# Substitutions in a minibinder against ferrous iron transport protein A

The target was ferrous iron transport protein A from Saprospirales.

Target sequence: MRLNNYSMHLLQLKKNESARIVDYLDKELASRLLTLGLLPETKLTYIRKAPFGGAHYIKFNGHAIALRENEALSIIIEKI

Starting binder sequence: MSEAEVRRRLREILEKFERIREKYERLAAEGGSEAELRRRRRREKRRLKRQIPAELLEAVRELARRESQ

Folding the sequences together gives this model.
């Protein structure tokens, strides 16, 4: 049963698009993501991919952080 | 607040969000309006998020900053 009829992961956002965190694909990664401050219902904006690494920069609550690719793929969002 | 306490409190909060998800999955399986259930679920999640103590959120921010060093 799925109430999230159109689920997206974070990396489907284009540069400067904003979204709200809905869920996480991986419970183990969710614990780490919570430690970074990425809670359900948090609004975030995708900034850019790092030039030479797998890091993805996002902005939320006035801060920017870098996410590893597997972390970013695990974040389920709803586009705003 | 210690790192261990921050992680424990965040896990408790995650469990509360998981209970909201499970509640609404069950309600949807019982045949309710998907649009209404999505609105109710979001409202409950927003209320839970607002109840998170500011001191915990600040401790999370500090922990994240230390890990980036």
């Amino acid at each position: 049963m799925r109430l999230n009829n159109y689920s997206m992961h974070l990396l489907q956002l284009k540069k400067n698009e904003s979204a709200r965190i809905v869920d996480y694909l991986d419970k183990e990664l969710a614990s780490r993501l919570l430690t970074l401050g990425l809670l359900p219902e948090t609004k975030l904006t995708y900034i850019r991919k790092a030039p030479f690494g797998g890091a993805h920069y996002i902005k939320f609550n006035g801060h920017a952080i870098a996410l590893r690719e597997n972390e970013a793929l695990s974040i389920i969002i709803e586009k705003i | 607040m210690s790192e261990a306490e921050v992680r424990r409190r965040l896990r408790e909060i995650l469990e509360k969000f998981e209970r909201i998800r499970e509640k609404y999955e069950r309600l949807a399986a019982e045949g309710g309006s998907e649009a209404e259930l999505r609105r109710r679920r979001r409202r409950e999640k927003r209320r839970l998020k607002r109840q998170i103590p500011a001191e915990l959120l600040e401790a999370v921010r500090e922990l994240a900053r230390r890990e980036s060093q």

All structures and binding effects here were computed rather than measured, and may be mistaken.

## Design 1

Phe17→Thr + Glu34→Met + Arg41→Tyr + Ala64→Leu came out behind the starting binder in the prediction. Neither sequence could be placed reliably on the target, so contacts could not explain the difference. The starting binder remained the running best.

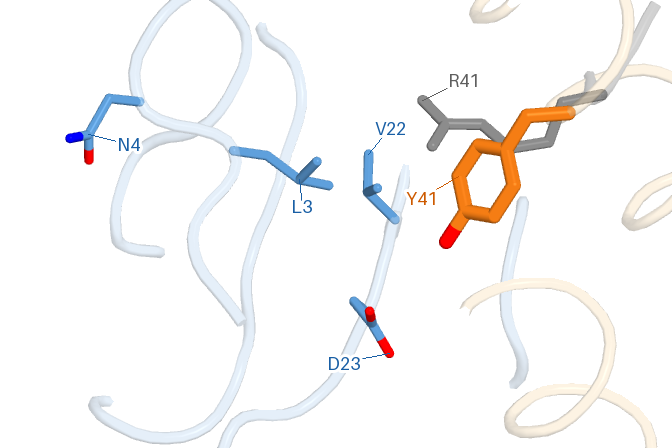
Arg41→Tyr is shown with target Leu3, Asn4, Val22 and Asp23, with the old side chain gray, the new one orange and target residues blue. Only one of the repeated predictions is pictured each time, with dashes for its possible hydrogen bonds; the discussion ignores those that don't recur across predictions.

## Design 2

With Arg40→Leu + Lys45→Ser, predicted affinity rose sharply. The binder now had a credible pose, in which Ser45 of helix 2 lay against target Glu41 and Leu40 made no lasting contact. Removing two long, positive side chains from this very basic helix may have helped it settle, although their effects were not separated. Both substitutions were carried forward.

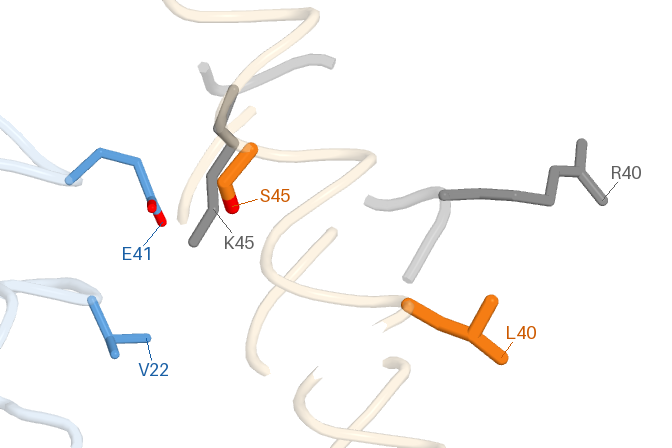
Lys45→Ser and Arg40→Leu are shown with target Val22 and Glu41.

## Design 3

Tyr24→Val + Glu25→Asp + Glu34→Tyr + Ser45→His greatly reduced predicted binding. In helix 1, positions 24 and 25 lost their packing against target Tyr6, and position 25 its hydrogen bond to target Ser7. The binder shifted, with Tyr34 meeting target Leu3 and Tyr6, and His45 meeting target Pro40 instead of Glu41. The bulkier helix 2 residues may have displaced it, but no single cause was isolated. Design 2 remained the running best.

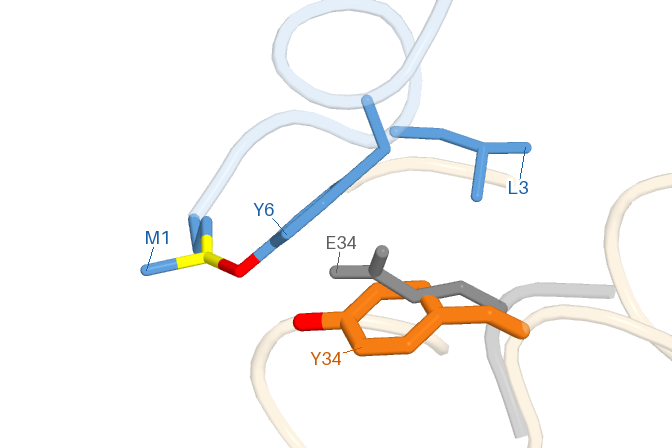
Glu34→Tyr is shown with target Met1, Leu3 and Tyr6, with the old binder laid onto the new pose.

## Design 4

Arg11→Met + Glu67→Leu + Ser68→Gln came out ahead in the prediction. None of the old residues had held a contact with the target. Met11 in helix 1 now packed against target Lys27 and Ser31, while Leu67 and Gln68 in helix 3 grazed target Thr35 and Leu36, respectively. Binder Arg7 also gained a hydrogen bond to target Ser31, and binder Leu10 reached target Thr35. Uncharged side chains at the substituted positions probably fitted better against this target helix. All three were kept.

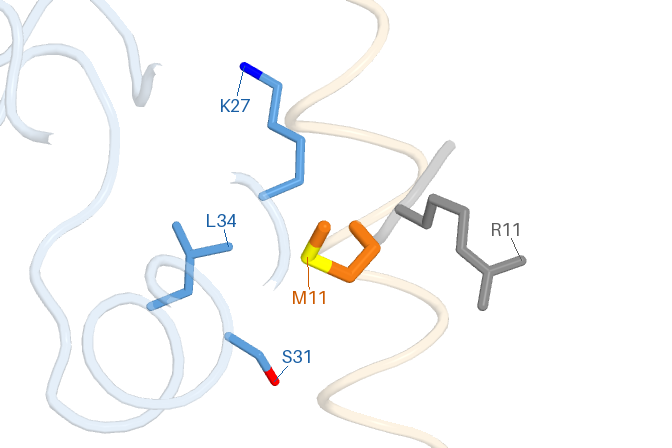
Arg11→Met is shown with target Lys27, Ser31 and Leu34.

## Design 5

Glu18→Gln improved predicted binding. Glu18 in helix 1 had formed a salt bridge with target Lys27, but it also sat near the negative target Asp23. Glutamine, similar in size but neutral and able to donate hydrogen bonds, packed against Asp23 and bonded to it. Replacing the repulsion with a hydrogen bond apparently outweighed the lost salt bridge. This design became the running best.

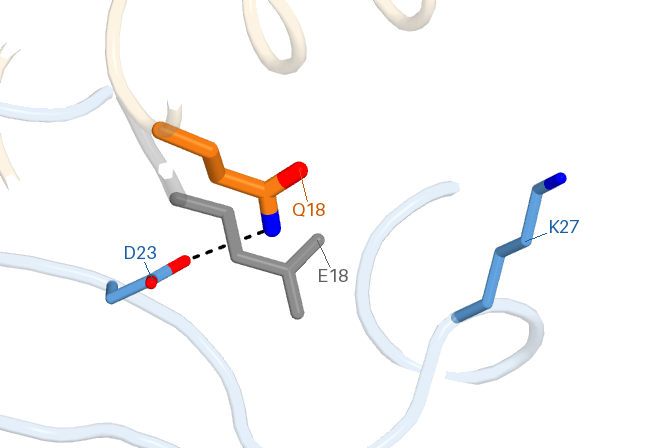
Glu18→Gln is shown with target Asp23 and Lys27.

## Design 6

After Leu14→Phe + Arg41→Ser + Arg42→Lys, predicted affinity fell. Phe14 in helix 1 kept leucine's contacts with target Tyr24 and Leu34 and added Ala30 and Pro40, but its binder neighbours Met11 and Gln18 lost some packing. In helix 2, Ser41 gave up salt bridges to target Glu41 and Glu78, while position 42 switched its salt bridge from the former to the latter. Either crowding by the ring or lost charge pairing could have been responsible. The substitutions were dropped.

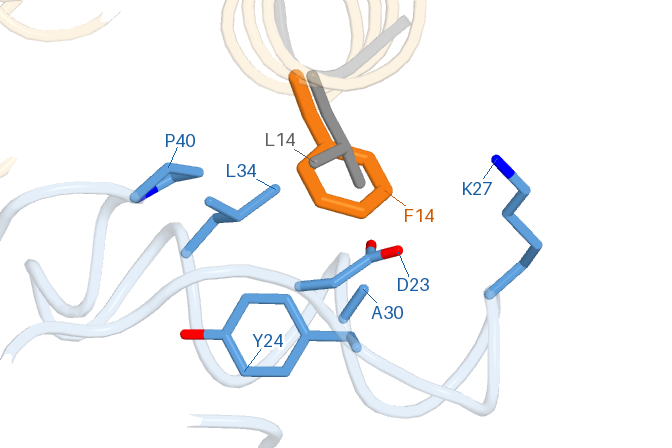
Leu14→Phe is shown with target Tyr24, Ala30, Leu34 and Pro40.

## Design 7

Leu14→Pro + Ala64→Leu + Gln68→Tyr finished far behind design 5 in the prediction. Pro14 lost contact with target Tyr24, Leu64 met target Thr35 instead of Leu36, and Tyr68 lacked glutamine's packing against target Ile65. Binder Arg7 and Met11 lost contacts too. Proline cannot donate a backbone hydrogen bond and may have distorted helix 1, though the larger helix 3 residues could also have contributed. None was retained.

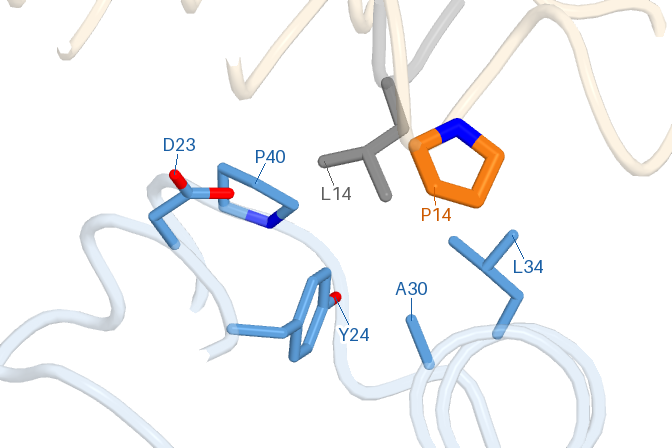
Leu14→Pro is shown with target Tyr24, Ala30, Leu34 and Pro40.

## Design 8

With Arg38→His + Lys49→Tyr + Leu57→Met + Arg61→Met, predicted affinity rose. His38 in helix 2 kept arginine's packing against target Glu78, added a hydrogen bond to it and reached target Tyr6. Tyr49 stayed against target Glu41, without lysine's hydrogen bond to that residue's backbone. In helix 3, Met57 packed against target Leu39, which leucine had only brushed, while position 61 still had no persistent partner.

Closer packing at positions 38 and 57 plausibly helped, as might a new contact between binder Leu14 and target Pro40, but the gain belonged to the group. All four substitutions entered the running best.

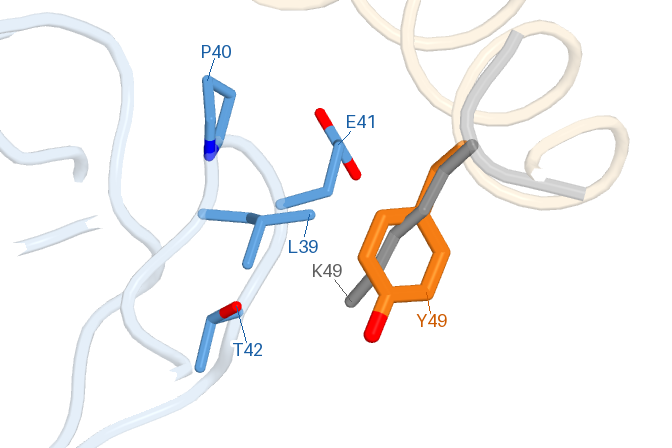
Lys49→Tyr is shown with target Leu39, Pro40, Glu41 and Thr42.

## Design 9

Glu25→His + Arg42→Val left predicted binding about the same. Glu25 had only skimmed the target's N-terminus, so little was lost when His25 found no partner. Val42 removed both a salt bridge to target Glu78 and a positive charge near target Arg20, effects that may have cancelled. Design 8 stayed the running best.

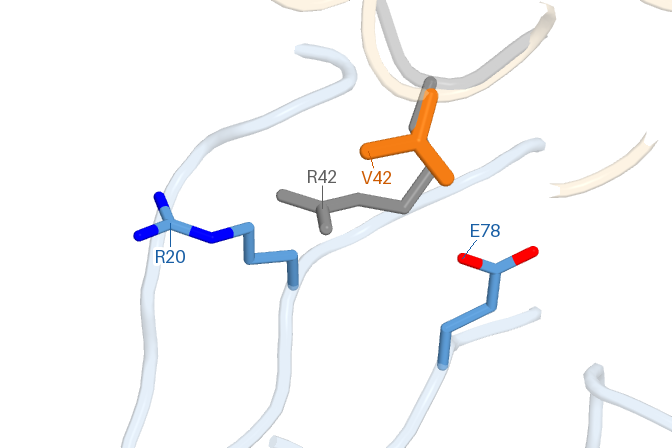
Arg42→Val is shown with target Arg20 and Glu78.

## Design 10

Ala29→Asn + Leu67→Ile came out roughly level in the prediction. Position 29 in helix 1 engaged the target in neither form, and Ile67 lay against target Leu36 as leucine had. That contact seemed to accept either aliphatic shape. Neither substitution was adopted.

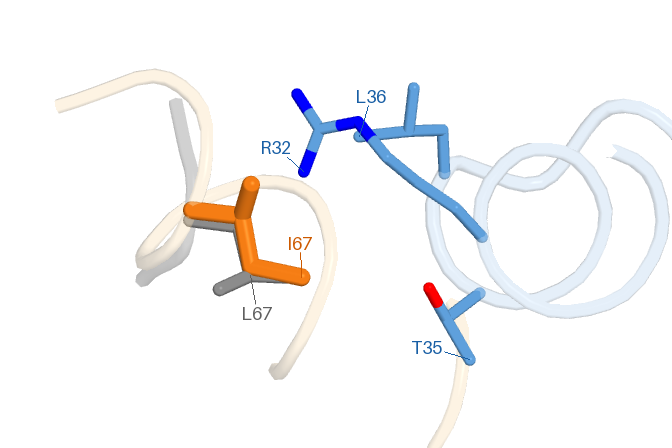
Leu67→Ile is shown with target Arg32, Thr35 and Leu36.

## Design 11

Arg7→Gly + Arg42→Asp + Ala64→Ser reduced predicted binding. Gly7 lost arginine's hydrogen bonds to target Ser31 and its packing against target Thr35. Asp42 paired with target Arg20 but brought negative charge close to target Glu41 and Glu78. Ser64 stayed against target Leu36 and added a hydrogen bond to its backbone. The missing side chain in helix 1 and the new repulsion were both plausible causes, and the design was set aside.

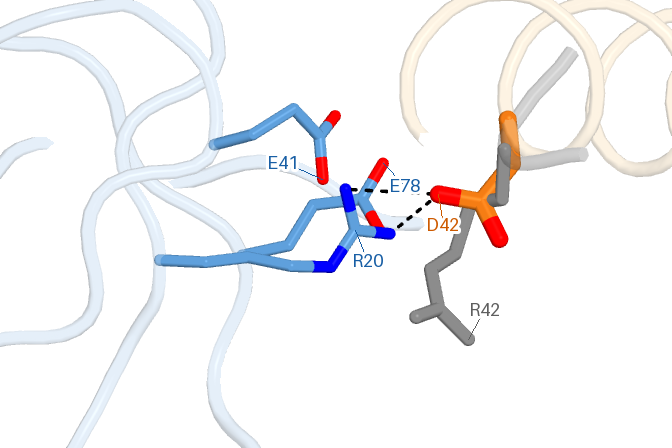
Arg42→Asp is shown with target Arg20, Glu41 and Glu78.

## Design 12

With Glu25→Asp alone, predicted affinity was essentially unchanged. The shorter acid exchanged glancing contacts with target Met1 and Arg2 for an equally faint one with target Asn4, suggesting that position 25 was peripheral in this pose. The running best kept glutamate.

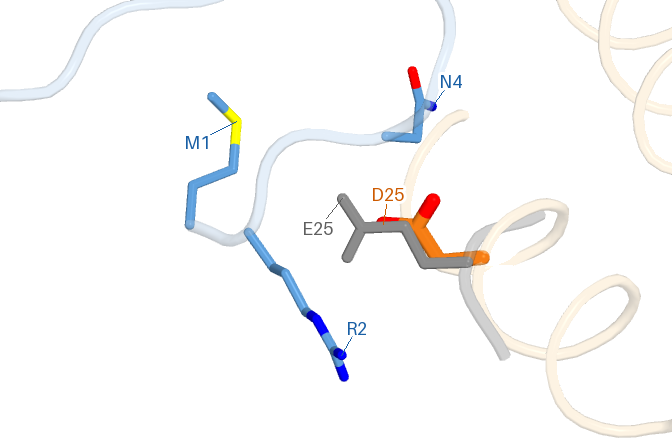
Glu25→Asp is shown with target Met1, Arg2 and Asn4.

## Design 13

After Leu10→Phe + Gln68→Asn, predicted affinity fell steeply. Leu10 in helix 1 had nestled among target Leu34, Thr35 and Leu39, whereas Phe10 met Leu33 in place of Thr35. Binder Arg7 also lost its packing against target Thr35, and binder Leu14 parted from target Leu34. Asn68 traded contact with target Ile65 for a hydrogen bond to the Thr35 backbone. The ring may have been too bulky, or the amide too short. Both were discarded.

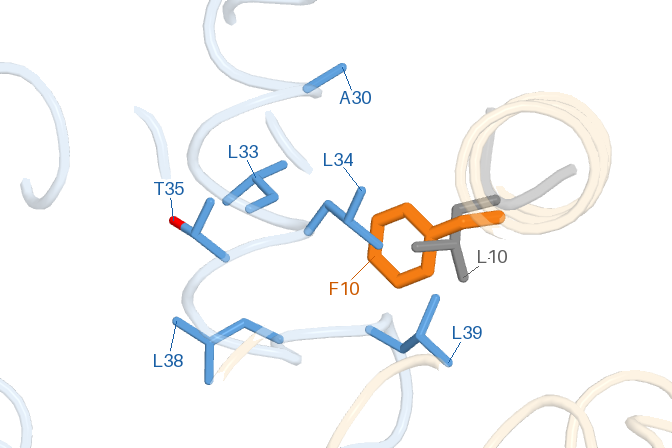
Leu10→Phe is shown with target Leu33, Leu34, Thr35 and Leu39.

## Design 14

Glu34→Asp + His38→Gln made no clear difference to predicted binding. Asp34 lost glutamate's hydrogen bond to target Asn5 and only grazed target Tyr6. Gln38 still packed against Tyr6 but no longer engaged target Glu78. Either the lost contacts mattered little, or new ones compensated, including a salt bridge from binder Arg46 to target Glu41. Design 8 was retained.

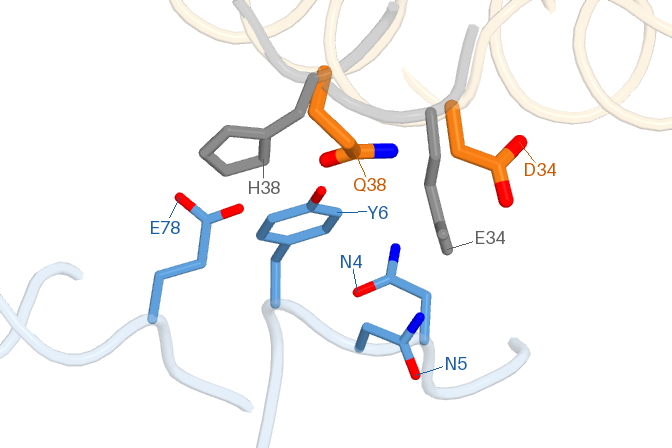
His38→Gln and Glu34→Asp are shown with target Asn4, Asn5, Tyr6 and Glu78.

## Design 15

Arg7→Thr + His38→Met + Met57→Leu came out far behind in the prediction. Thr7 held neither target Ser31 nor Thr35, Met38 lay against target Val22 instead of Tyr6 and Glu78, and Leu57 scarcely reached target Leu39. Loosening all three helices together probably explained the large loss, though each one's share was unknown. The running best did not change.

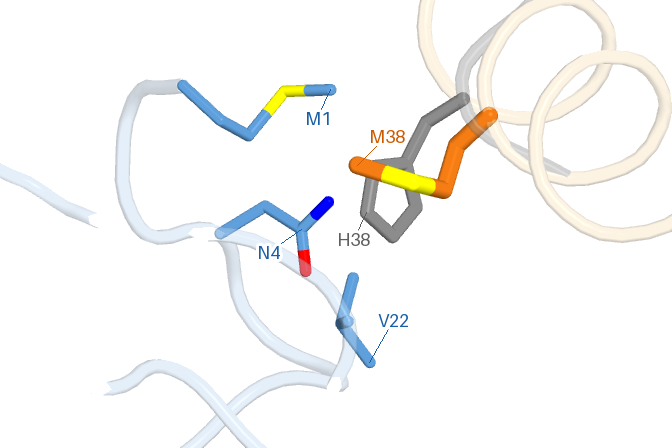
His38→Met is shown with target Met1, Asn4 and Val22, with the old binder laid onto the new pose.

## Design 16

With Glu34→Ser, predicted affinity held about steady. Serine kept only fleeting contact with target Asn5 and Tyr6, where glutamate had packed against both and hydrogen-bonded to Asn5. This single substitution suggested that those interactions were dispensable. It was not carried forward.

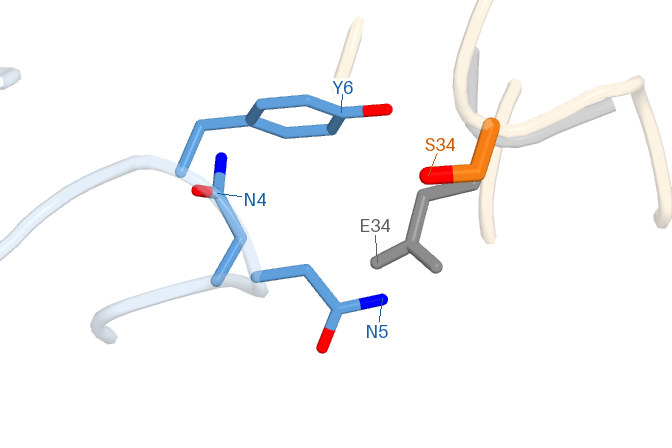
Glu34→Ser is shown with target Asn4, Asn5 and Tyr6.

## Design 17

Glu25→Asp + Arg42→Trp roughly matched the running best in the prediction. Asp25 again brushed target Asn4. Trp42 packed against target Arg20 without arginine's charge repulsion, and replaced the salt bridge to target Glu78 with a hydrogen bond to target Glu41. Position 42 thus appeared to tolerate neutral side chains of very different sizes. Neither substitution was kept.

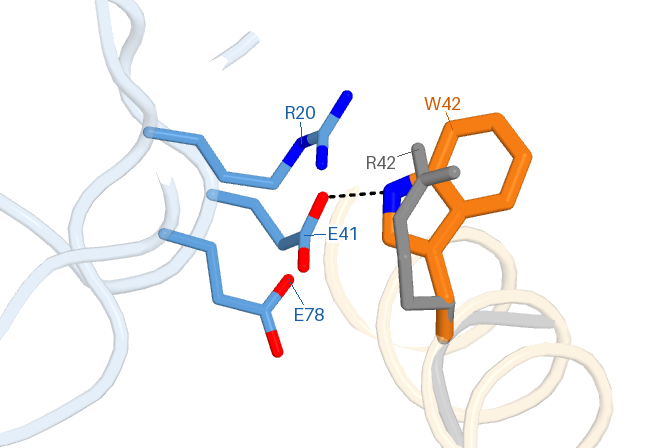
Arg42→Trp is shown with target Arg20, Glu41 and Glu78.

## Design 18

Arg7→Gln + Glu34→Pro left predicted binding essentially unchanged. Gln7 lost the hydrogen bonds to target Ser31 but, unlike glycine or threonine, still packed against target Thr35, so that packing may have been the more useful contact. Pro34 only skimmed target Tyr6, consistent with a minor role for this position. The pair was not adopted.

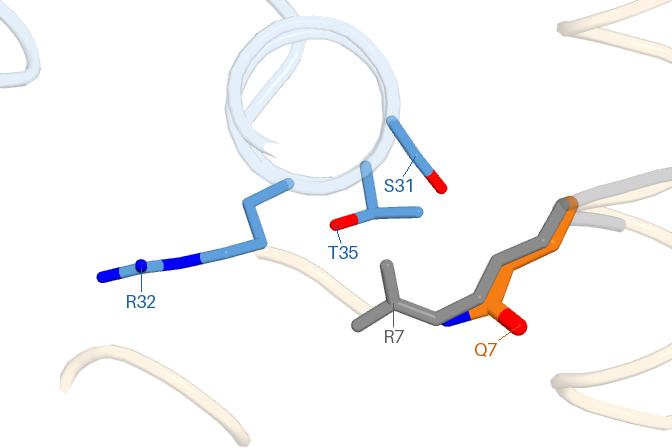
Arg7→Gln is shown with target Ser31, Arg32 and Thr35.

## The final design and the target's preferences

Design 8 was the best overall, far ahead of the starting binder in predicted binding and with a confidently modelled interface. It carried Arg11→Met + Glu18→Gln + Arg38→His + Arg40→Leu + Lys45→Ser + Lys49→Tyr + Leu57→Met + Arg61→Met + Glu67→Leu + Ser68→Gln.

Final binder sequence: MSEAEVRRRLMEILEKFQRIREKYERLAAEGGSEAELHRLRRRESRRLYRQIPAELMEAVMELARRLQQ

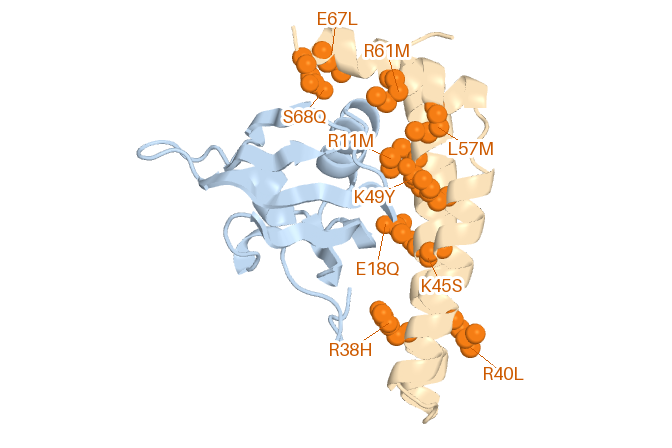
The whole final complex is shown with the target pale blue, the binder pale orange and side chains that differ from the start as orange spheres.

In binder helix 1, the predictions favored nonaromatic, hydrophobic side chains at positions 10, 11 and 14, covering the target surface around Tyr24, Lys27, Leu34, Leu39 and Pro40. They also favored a side chain at position 7 long enough to reach target Thr35. The clearest single preference was for a neutral hydrogen-bonding residue at position 18, beside target Asp23, which also formed a salt bridge with binder Arg21.

In helix 2, the favored designs had histidine or glutamine at position 38 against target Tyr6, binder Arg41 paired with target Glu78, and binder Ser45 and Tyr49 against target Glu41. In helix 3, they had Met57 on target Leu39, a small Ala64 and an aliphatic residue 67 on target Leu36, and Gln68 reaching target Ile65. Binder positions 25, 29, 34 and 42 accepted substitutions with little predicted effect.

The predictions argued against glutamate at binder position 18. Less certainly, because these substitutions came in groups, they also disfavored phenylalanine at 10 or 14, proline at 14, short side chains at 7, methionine at 38, aspartate at 42, and added bulk at 45 or 64.